A binder for this site on acyl carrier protein has to satisfy acidic side chains and cover exposed hydrophobic ones on the same, largely helical surface. Aspartates, which are costly to bury without a polar partner, lie close to isoleucines, a cysteine, a methionine and a tryptophan.

The target sequence is: MRVEISEKVIQLFVDIIGFIDRSEVTEQTDFIHDYDIIDDDLTCFVMQIKWQFKLQATQEDWDRITTIEQIVDLIVQRRSSPL

The starting design, a minibinder of 94 residues, is: SGEMTEEELEEELEELIEEAEELIEKIEEFPPEPEYREFMRDVYGLVDRLKVKVKRARKMPVREAVKMMRRVARVLRSIVKALDEVKEEREARR

Structure prediction before any mutation:
């Protein structure tokens, strides 16, 4: 489950950004600072994450997130009960 | 060598603009369904911003315009792919 979510998030990022090799992207990727991403790329990425995973998230949630790992953790957290 | 001439870039620019316009039309023709209303509102907001960039493309130096339009077209293709997946899921439920 988590591995499948991680793979989908990485693939979506690669599809939207388009100028990077999938092999370069990991969960530790800082999608804000590691690439020359612009507001439209980011908007599209966040929008599609919310849609594909039925994710309920606030702007405050997104303000704290800079890595693929943090996105995957948010998705898993919001789809599961707290421990 | 491997660098594109200005004429080649102008040809690519026109192709990218035409593609972007076709993709935008396809997005705007997506059926209005209550289930997707909020998602489509976000989509249309982004597309409106991308339309501004498409209009600016012919007013910029061609090399910069091509770089910008490659990104614009890529974002639009990603949106269309997501919408196609929605259609496939809807058809599978019928």

All structures and binding outcomes here are computed predictions, and none is a measurement.

From the binder's second helix, Tyr36, Phe39, Asp42 and Val43 cover the patch formed by target Met47 and Trp51, while Leu46, Arg49, Leu50 and Lys53 gather around target Asp40. The third helix also reaches target Asp15 to Gly18, Asp41, Cys44 and Gln48. Each candidate is made from, and compared with, the best design so far, called the template.

Phe39Tyr, in the second helix, is predicted to diminish binding. The phenylalanine rests against target Met47 and Trp51, whereas the tyrosine candidate cannot be placed reliably. An added hydroxyl may be hard to accommodate on this nonpolar patch.

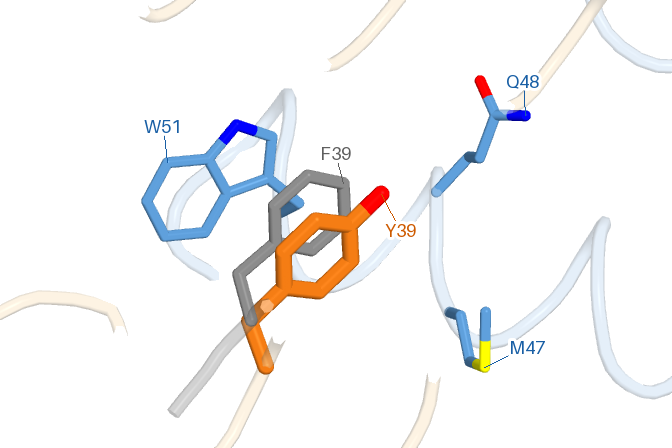
Phe39Tyr beside target Met47, Gln48 and Trp51, with the old side chain gray, the new one orange and target residues blue. These views use one predicted model apiece and draw its polar contacts as dashes; the discussion ignores those that don't recur across predictions.

Combining Phe39His, Arg71Gln and Val75Lys decreases predicted affinity. In the template's third helix, Arg71 forms salt bridges with target Asp36 and Asp41, and Val75 touches target Cys44. The edits remove that arginine's charge and make hydrophobic positions more polar, but with no dependable model of the complex, the loss cannot be assigned to any one of them.

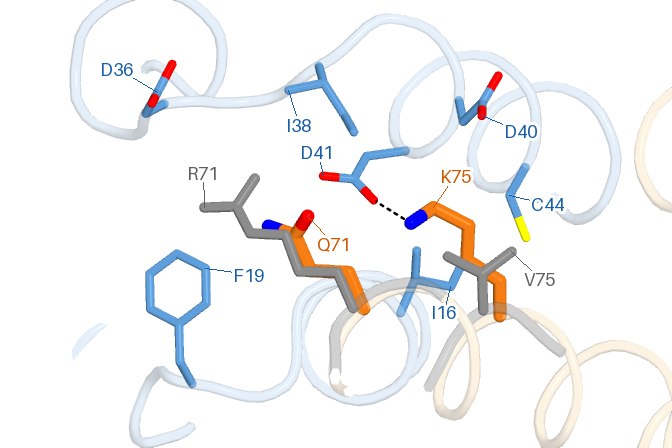
Arg71Gln and Val75Lys with target Ile16, Phe19, Asp36, Ile38, Asp40, Asp41 and Cys44.

Leu46Val is disfavored by the calculation. Leucine extends from the second helix to target Asp40, Thr43 and Cys44. The shorter, beta-branched valine may fall short of that surface or suit the helix less well, though its placement is too uncertain to tell.

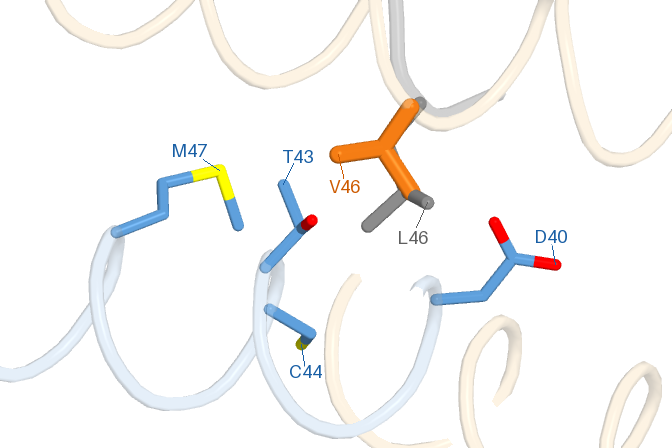
Leu46Val with target Asp40, Thr43, Cys44 and Met47.

Tyr36Glu, early in the second helix, is predicted to boost binding and enters the template. Both side chains lie against target Trp51, so that contact does not require a ring. Binder Asp42 also gains a salt bridge with target Lys50, which suggests that the benefit comes partly from how the helix settles.

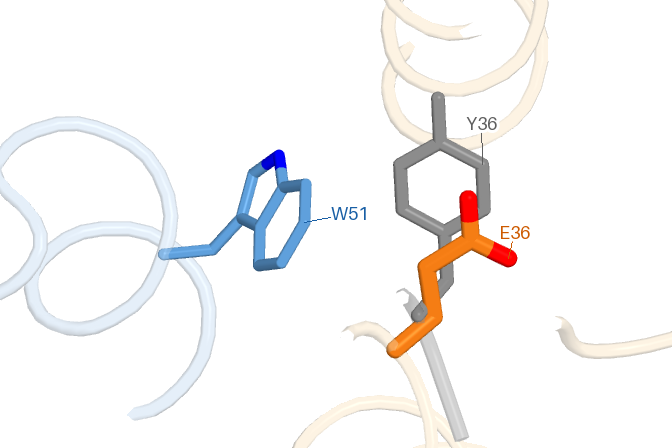
Tyr36Glu beside target Trp51.

With Glu36Pro, predicted affinity decreases, and glutamate stays. Proline still meets target Trp51, but binder Arg74 loses its packing against target Ile17. The missing charge or proline's constrained backbone could be shifting the fit.

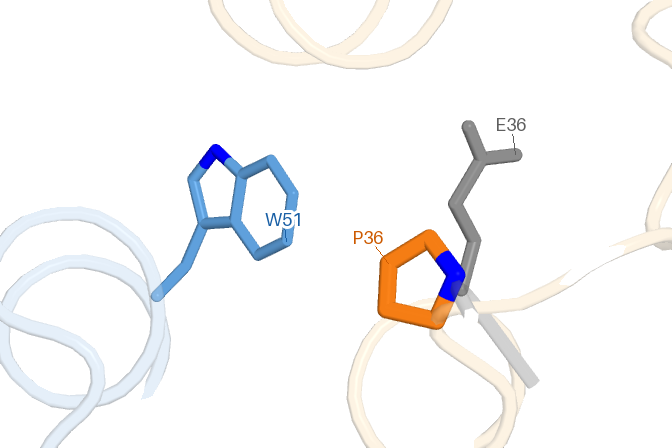
Glu36Pro beside target Trp51.

Asp42Glu leaves predicted binding essentially unchanged and is not adopted. Either acid touches target Met47 and pairs with target Lys50, so this position appears to tolerate an extra methylene without profiting from it.

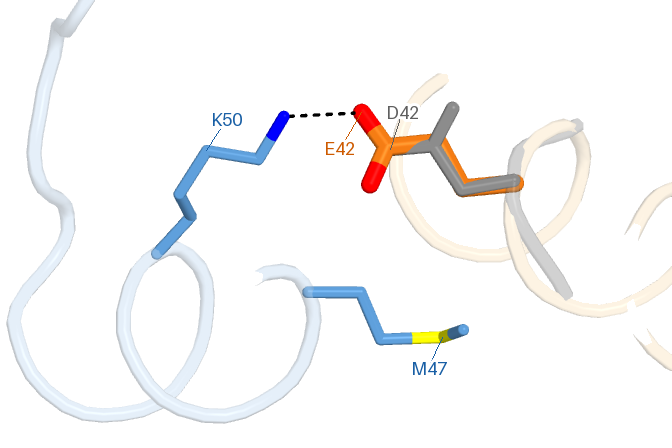
Asp42Glu with target Met47 and Lys50.

The candidate carrying Leu46Phe, Arg74Phe and Glu89Gln is strongly disfavored. Phe46 adds contact with target Met47, but Phe74 keeps only target Gly18, giving up arginine's packing on Ile16 and Ile17 and its hydrogen bond to the Ile17 backbone. Gln89 trades a salt bridge with target Lys54 for a glancing contact with Trp51. Binder Arg49 also loses target Asp40 and Thr43, and binder Arg71 its salt bridge to Asp36. The polar losses probably outweigh the added packing, though no edit is isolated.

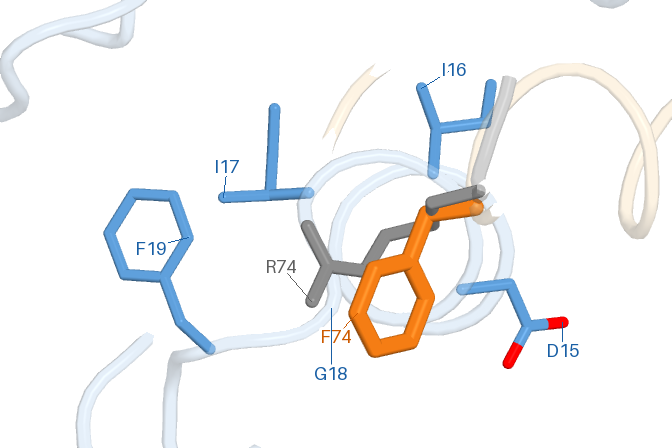
Arg74Phe with target Asp15, Ile16, Ile17, Gly18 and Phe19.

Leu46Tyr is predicted to diminish binding sharply. Leucine's fit against target Asp40, Thr43 and Cys44 gives way to a complex with no trustworthy arrangement. Taken with the valine result, this suggests a space that is selective for size and shape.

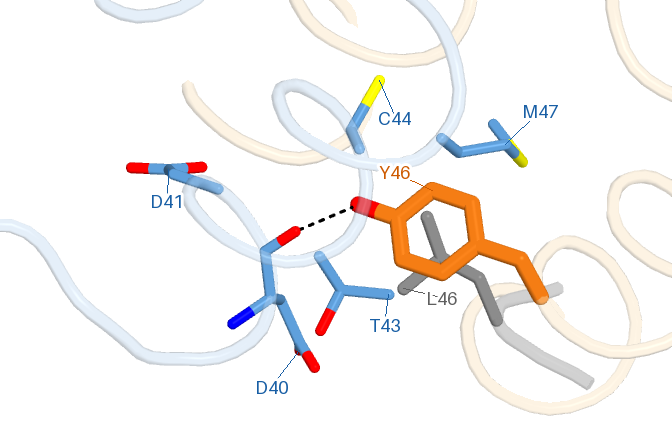
Leu46Tyr with target Asp40, Asp41, Thr43, Cys44 and Met47.

Together, Phe39Met, Asp42Val and Arg49Asn greatly decrease predicted affinity. The second helix gives up its ring against target Met47 and Trp51, its acid for Lys50, and the arginine that engages Asp40 and Thr43. Any of these could matter, and the new contacts cannot be modelled with confidence.

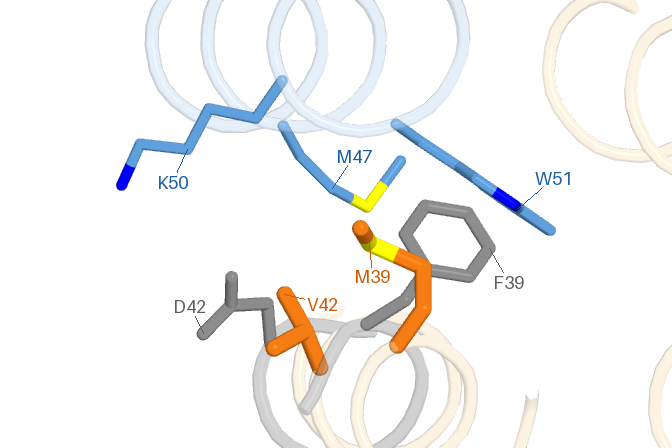
Phe39Met and Asp42Val with target Met47, Lys50 and Trp51.

The candidate carrying Glu35Pro, Arg74Tyr and Val75Ile is strongly favored by the calculation and becomes the template. Tyr74 stays against target Ile17 and Gly18 and hydrogen bonds to the backbone of Asp15, where arginine bonds to that of Ile17. The larger Ile75 keeps target Cys44 and also reaches Asp40 and Asp41. Binder position 35 only grazes target Trp51 either way.

Elsewhere, binder Leu46 gains target Met47, and binder Arg71 leaves target Asp36 and Ile38 for Phe19 and the Ile17 backbone. Fuller packing with new backbone hydrogen bonds is a plausible explanation, but the credit belongs to the edits as a group.

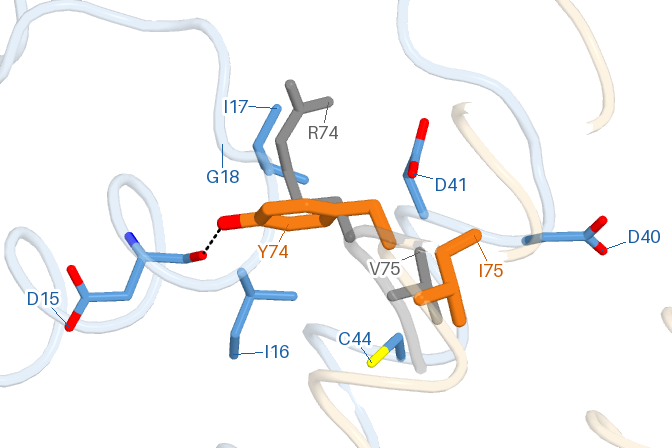
Arg74Tyr and Val75Ile with target Asp15 to Gly18, Asp40, Asp41 and Cys44.

With Leu46Phe, Leu50Phe and Lys51Arg, all in the second helix, predicted affinity decreases steeply. The rings touch the same target residues as the leucines, including Asp40, and position 51 has no lasting contact before or after. Binder Arg49 loses its hydrogen bond to target Thr43, as in the earlier Phe46 candidate. Crowding near target Asp40 is a reasonable inference, although neither candidate tests Phe46 alone.

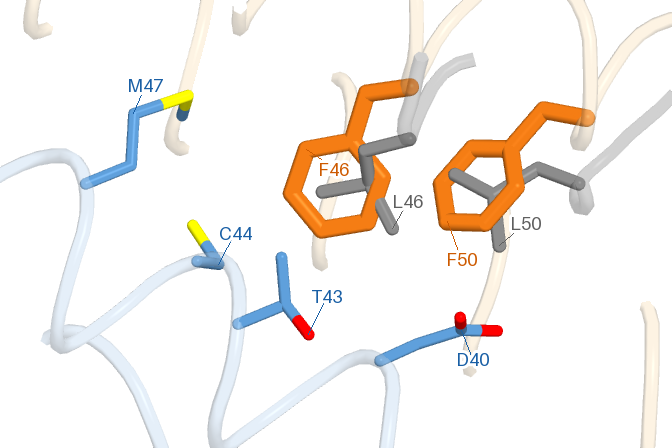
Leu46Phe and Leu50Phe with target Asp40, Thr43, Cys44 and Met47.

Arg49Gln, Ser78Asn and Val86Glu are jointly predicted to diminish binding by a wide margin. Gln49 only brushes target Asp40, without arginine's salt bridge or its hydrogen bond to Thr43. In the third helix, Asn78 exchanges a hydrogen bond to target Gln48 for faint contact with Asp15 and Ile16, and Glu86 scarcely reaches target Trp51, which valine covers.

Binder Lys53 and Arg71 gain target Ile38, and binder Lys67 pairs with Asp36, while binder Glu36, Glu85 and Glu89 lose target Trp51, Gln52 and Lys54, respectively. The combination seems to draw the binder away from the tryptophan end of the site.

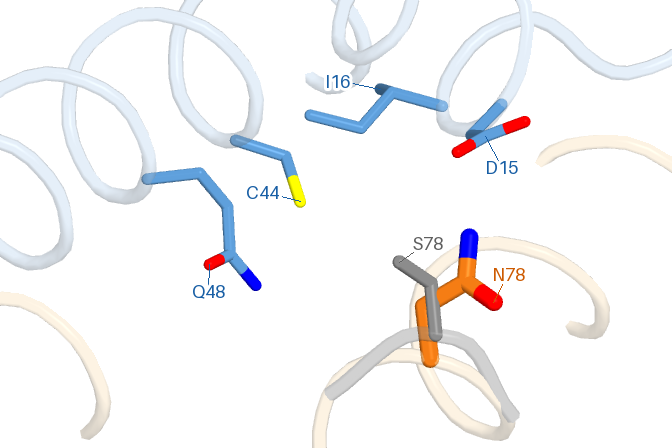
Ser78Asn with target Asp15, Ile16, Cys44 and Gln48.

Glu38Leu, in the second helix, is disfavored by the calculation. Neither side chain makes consistent contact with the target. Binder Glu85 loses its hydrogen bond to target Gln52, but the local contacts do not explain the result.

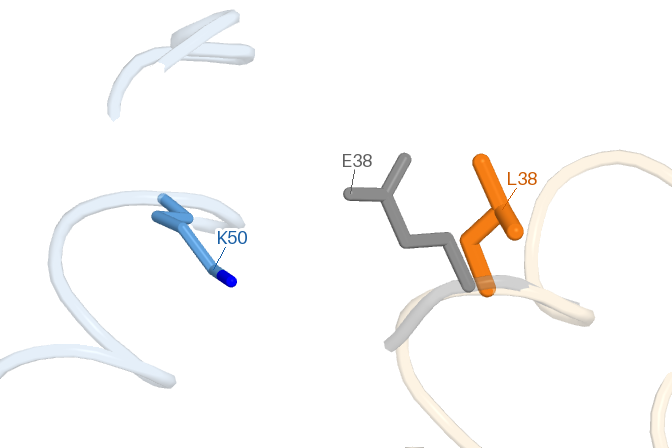
Glu38Leu with target Lys50.

Leu50Met makes no appreciable difference to predicted affinity, so the template keeps leucine. Both residues lie against target Asp40, and a flexible nonpolar chain of similar size apparently does the same job.

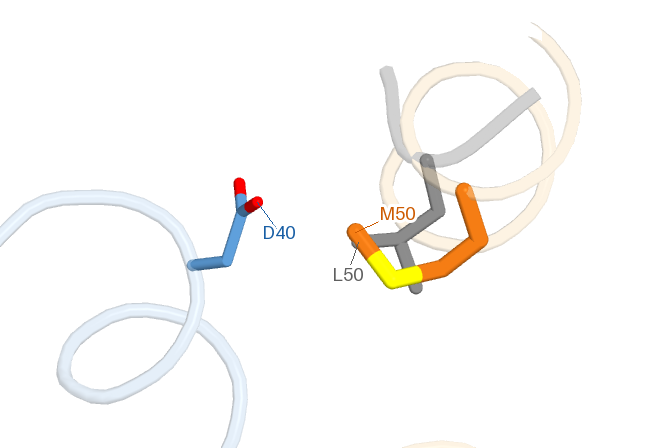
Leu50Met beside target Asp40.

With Ser78Thr, predicted affinity increases, and the edit is carried forward. Threonine preserves serine's hydrogen bond to target Gln48 and adds packing against target Ile16. Its methyl group probably supplies nonpolar contact while the hydroxyl keeps its partner.

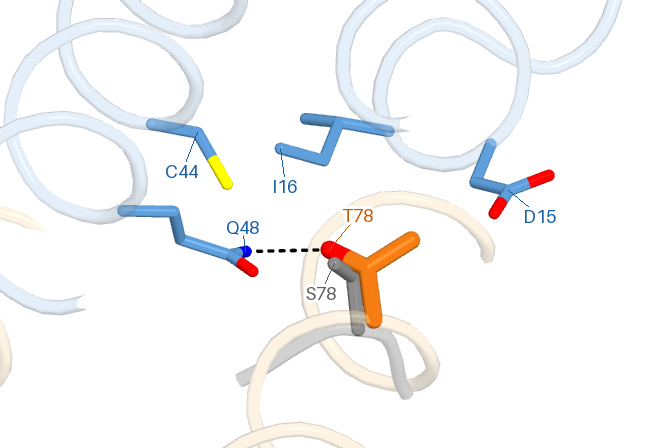
Ser78Thr with target Asp15, Ile16, Cys44 and Gln48.

Glu36Ser is heavily disfavored by the calculation. Serine still touches target Trp51, yet binder Leu46 loses target Met47, and binder Thr78 loses target Ile16 and Gln48. Since every residue tried at position 36 meets the tryptophan, glutamate's advantage may lie in its charge or in its influence on how the binder sits.

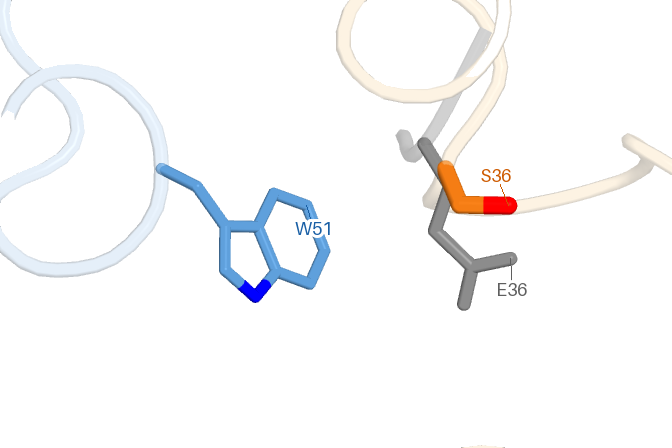
Glu36Ser beside target Trp51.

The best design overall is the Ser78Thr candidate, which also carries Glu35Pro, Tyr36Glu, Arg74Tyr and Val75Ile. The calculation favors it greatly over the start and models its interface with confidence.

Its sequence is: SGEMTEEELEEELEELIEEAEELIEKIEEFPPEPPEREFMRDVYGLVDRLKVKVKRARKMPVREAVKMMRRVAYILRTIVKALDEVKEEREARR

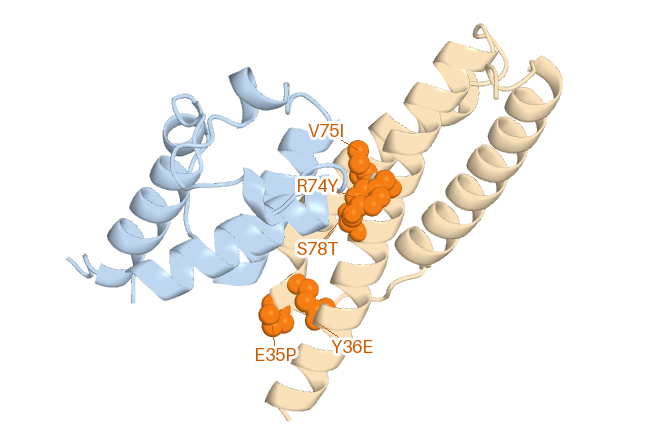
The whole final complex, with the target pale blue, the binder pale orange and side chains that differ from the start as orange spheres.

For this target, the predictions favor closely fitted nonpolar contacts bordered by charged and hydrogen-bonding groups. Binder Phe39, Val43, Ile79 and Val86 cover the patch at target Met47 and Trp51, while Leu46 and Ile75 sit over target Cys44. Binder Arg49, Lys53 and Arg71 supply positive charge for target Asp40 and Asp41, acids at binder positions 42 and 89 pair with target Lys50 and Lys54, and binder Glu85 hydrogen bonds to Gln52.

Single edits support glutamate at binder position 36, phenylalanine at 39, leucine at 46 and threonine at 78, whereas Pro35, Tyr74 and Ile75 are supported only as a set. Position 42 accepts either acid, and position 50 leucine or methionine. The predictions argue against a smaller or aromatic residue at 46, tyrosine at 39, proline or serine at 36, and leucine at 38. They also disfavor the combinations that strip away salt bridges to the target's aspartates, even when new packing appears in exchange.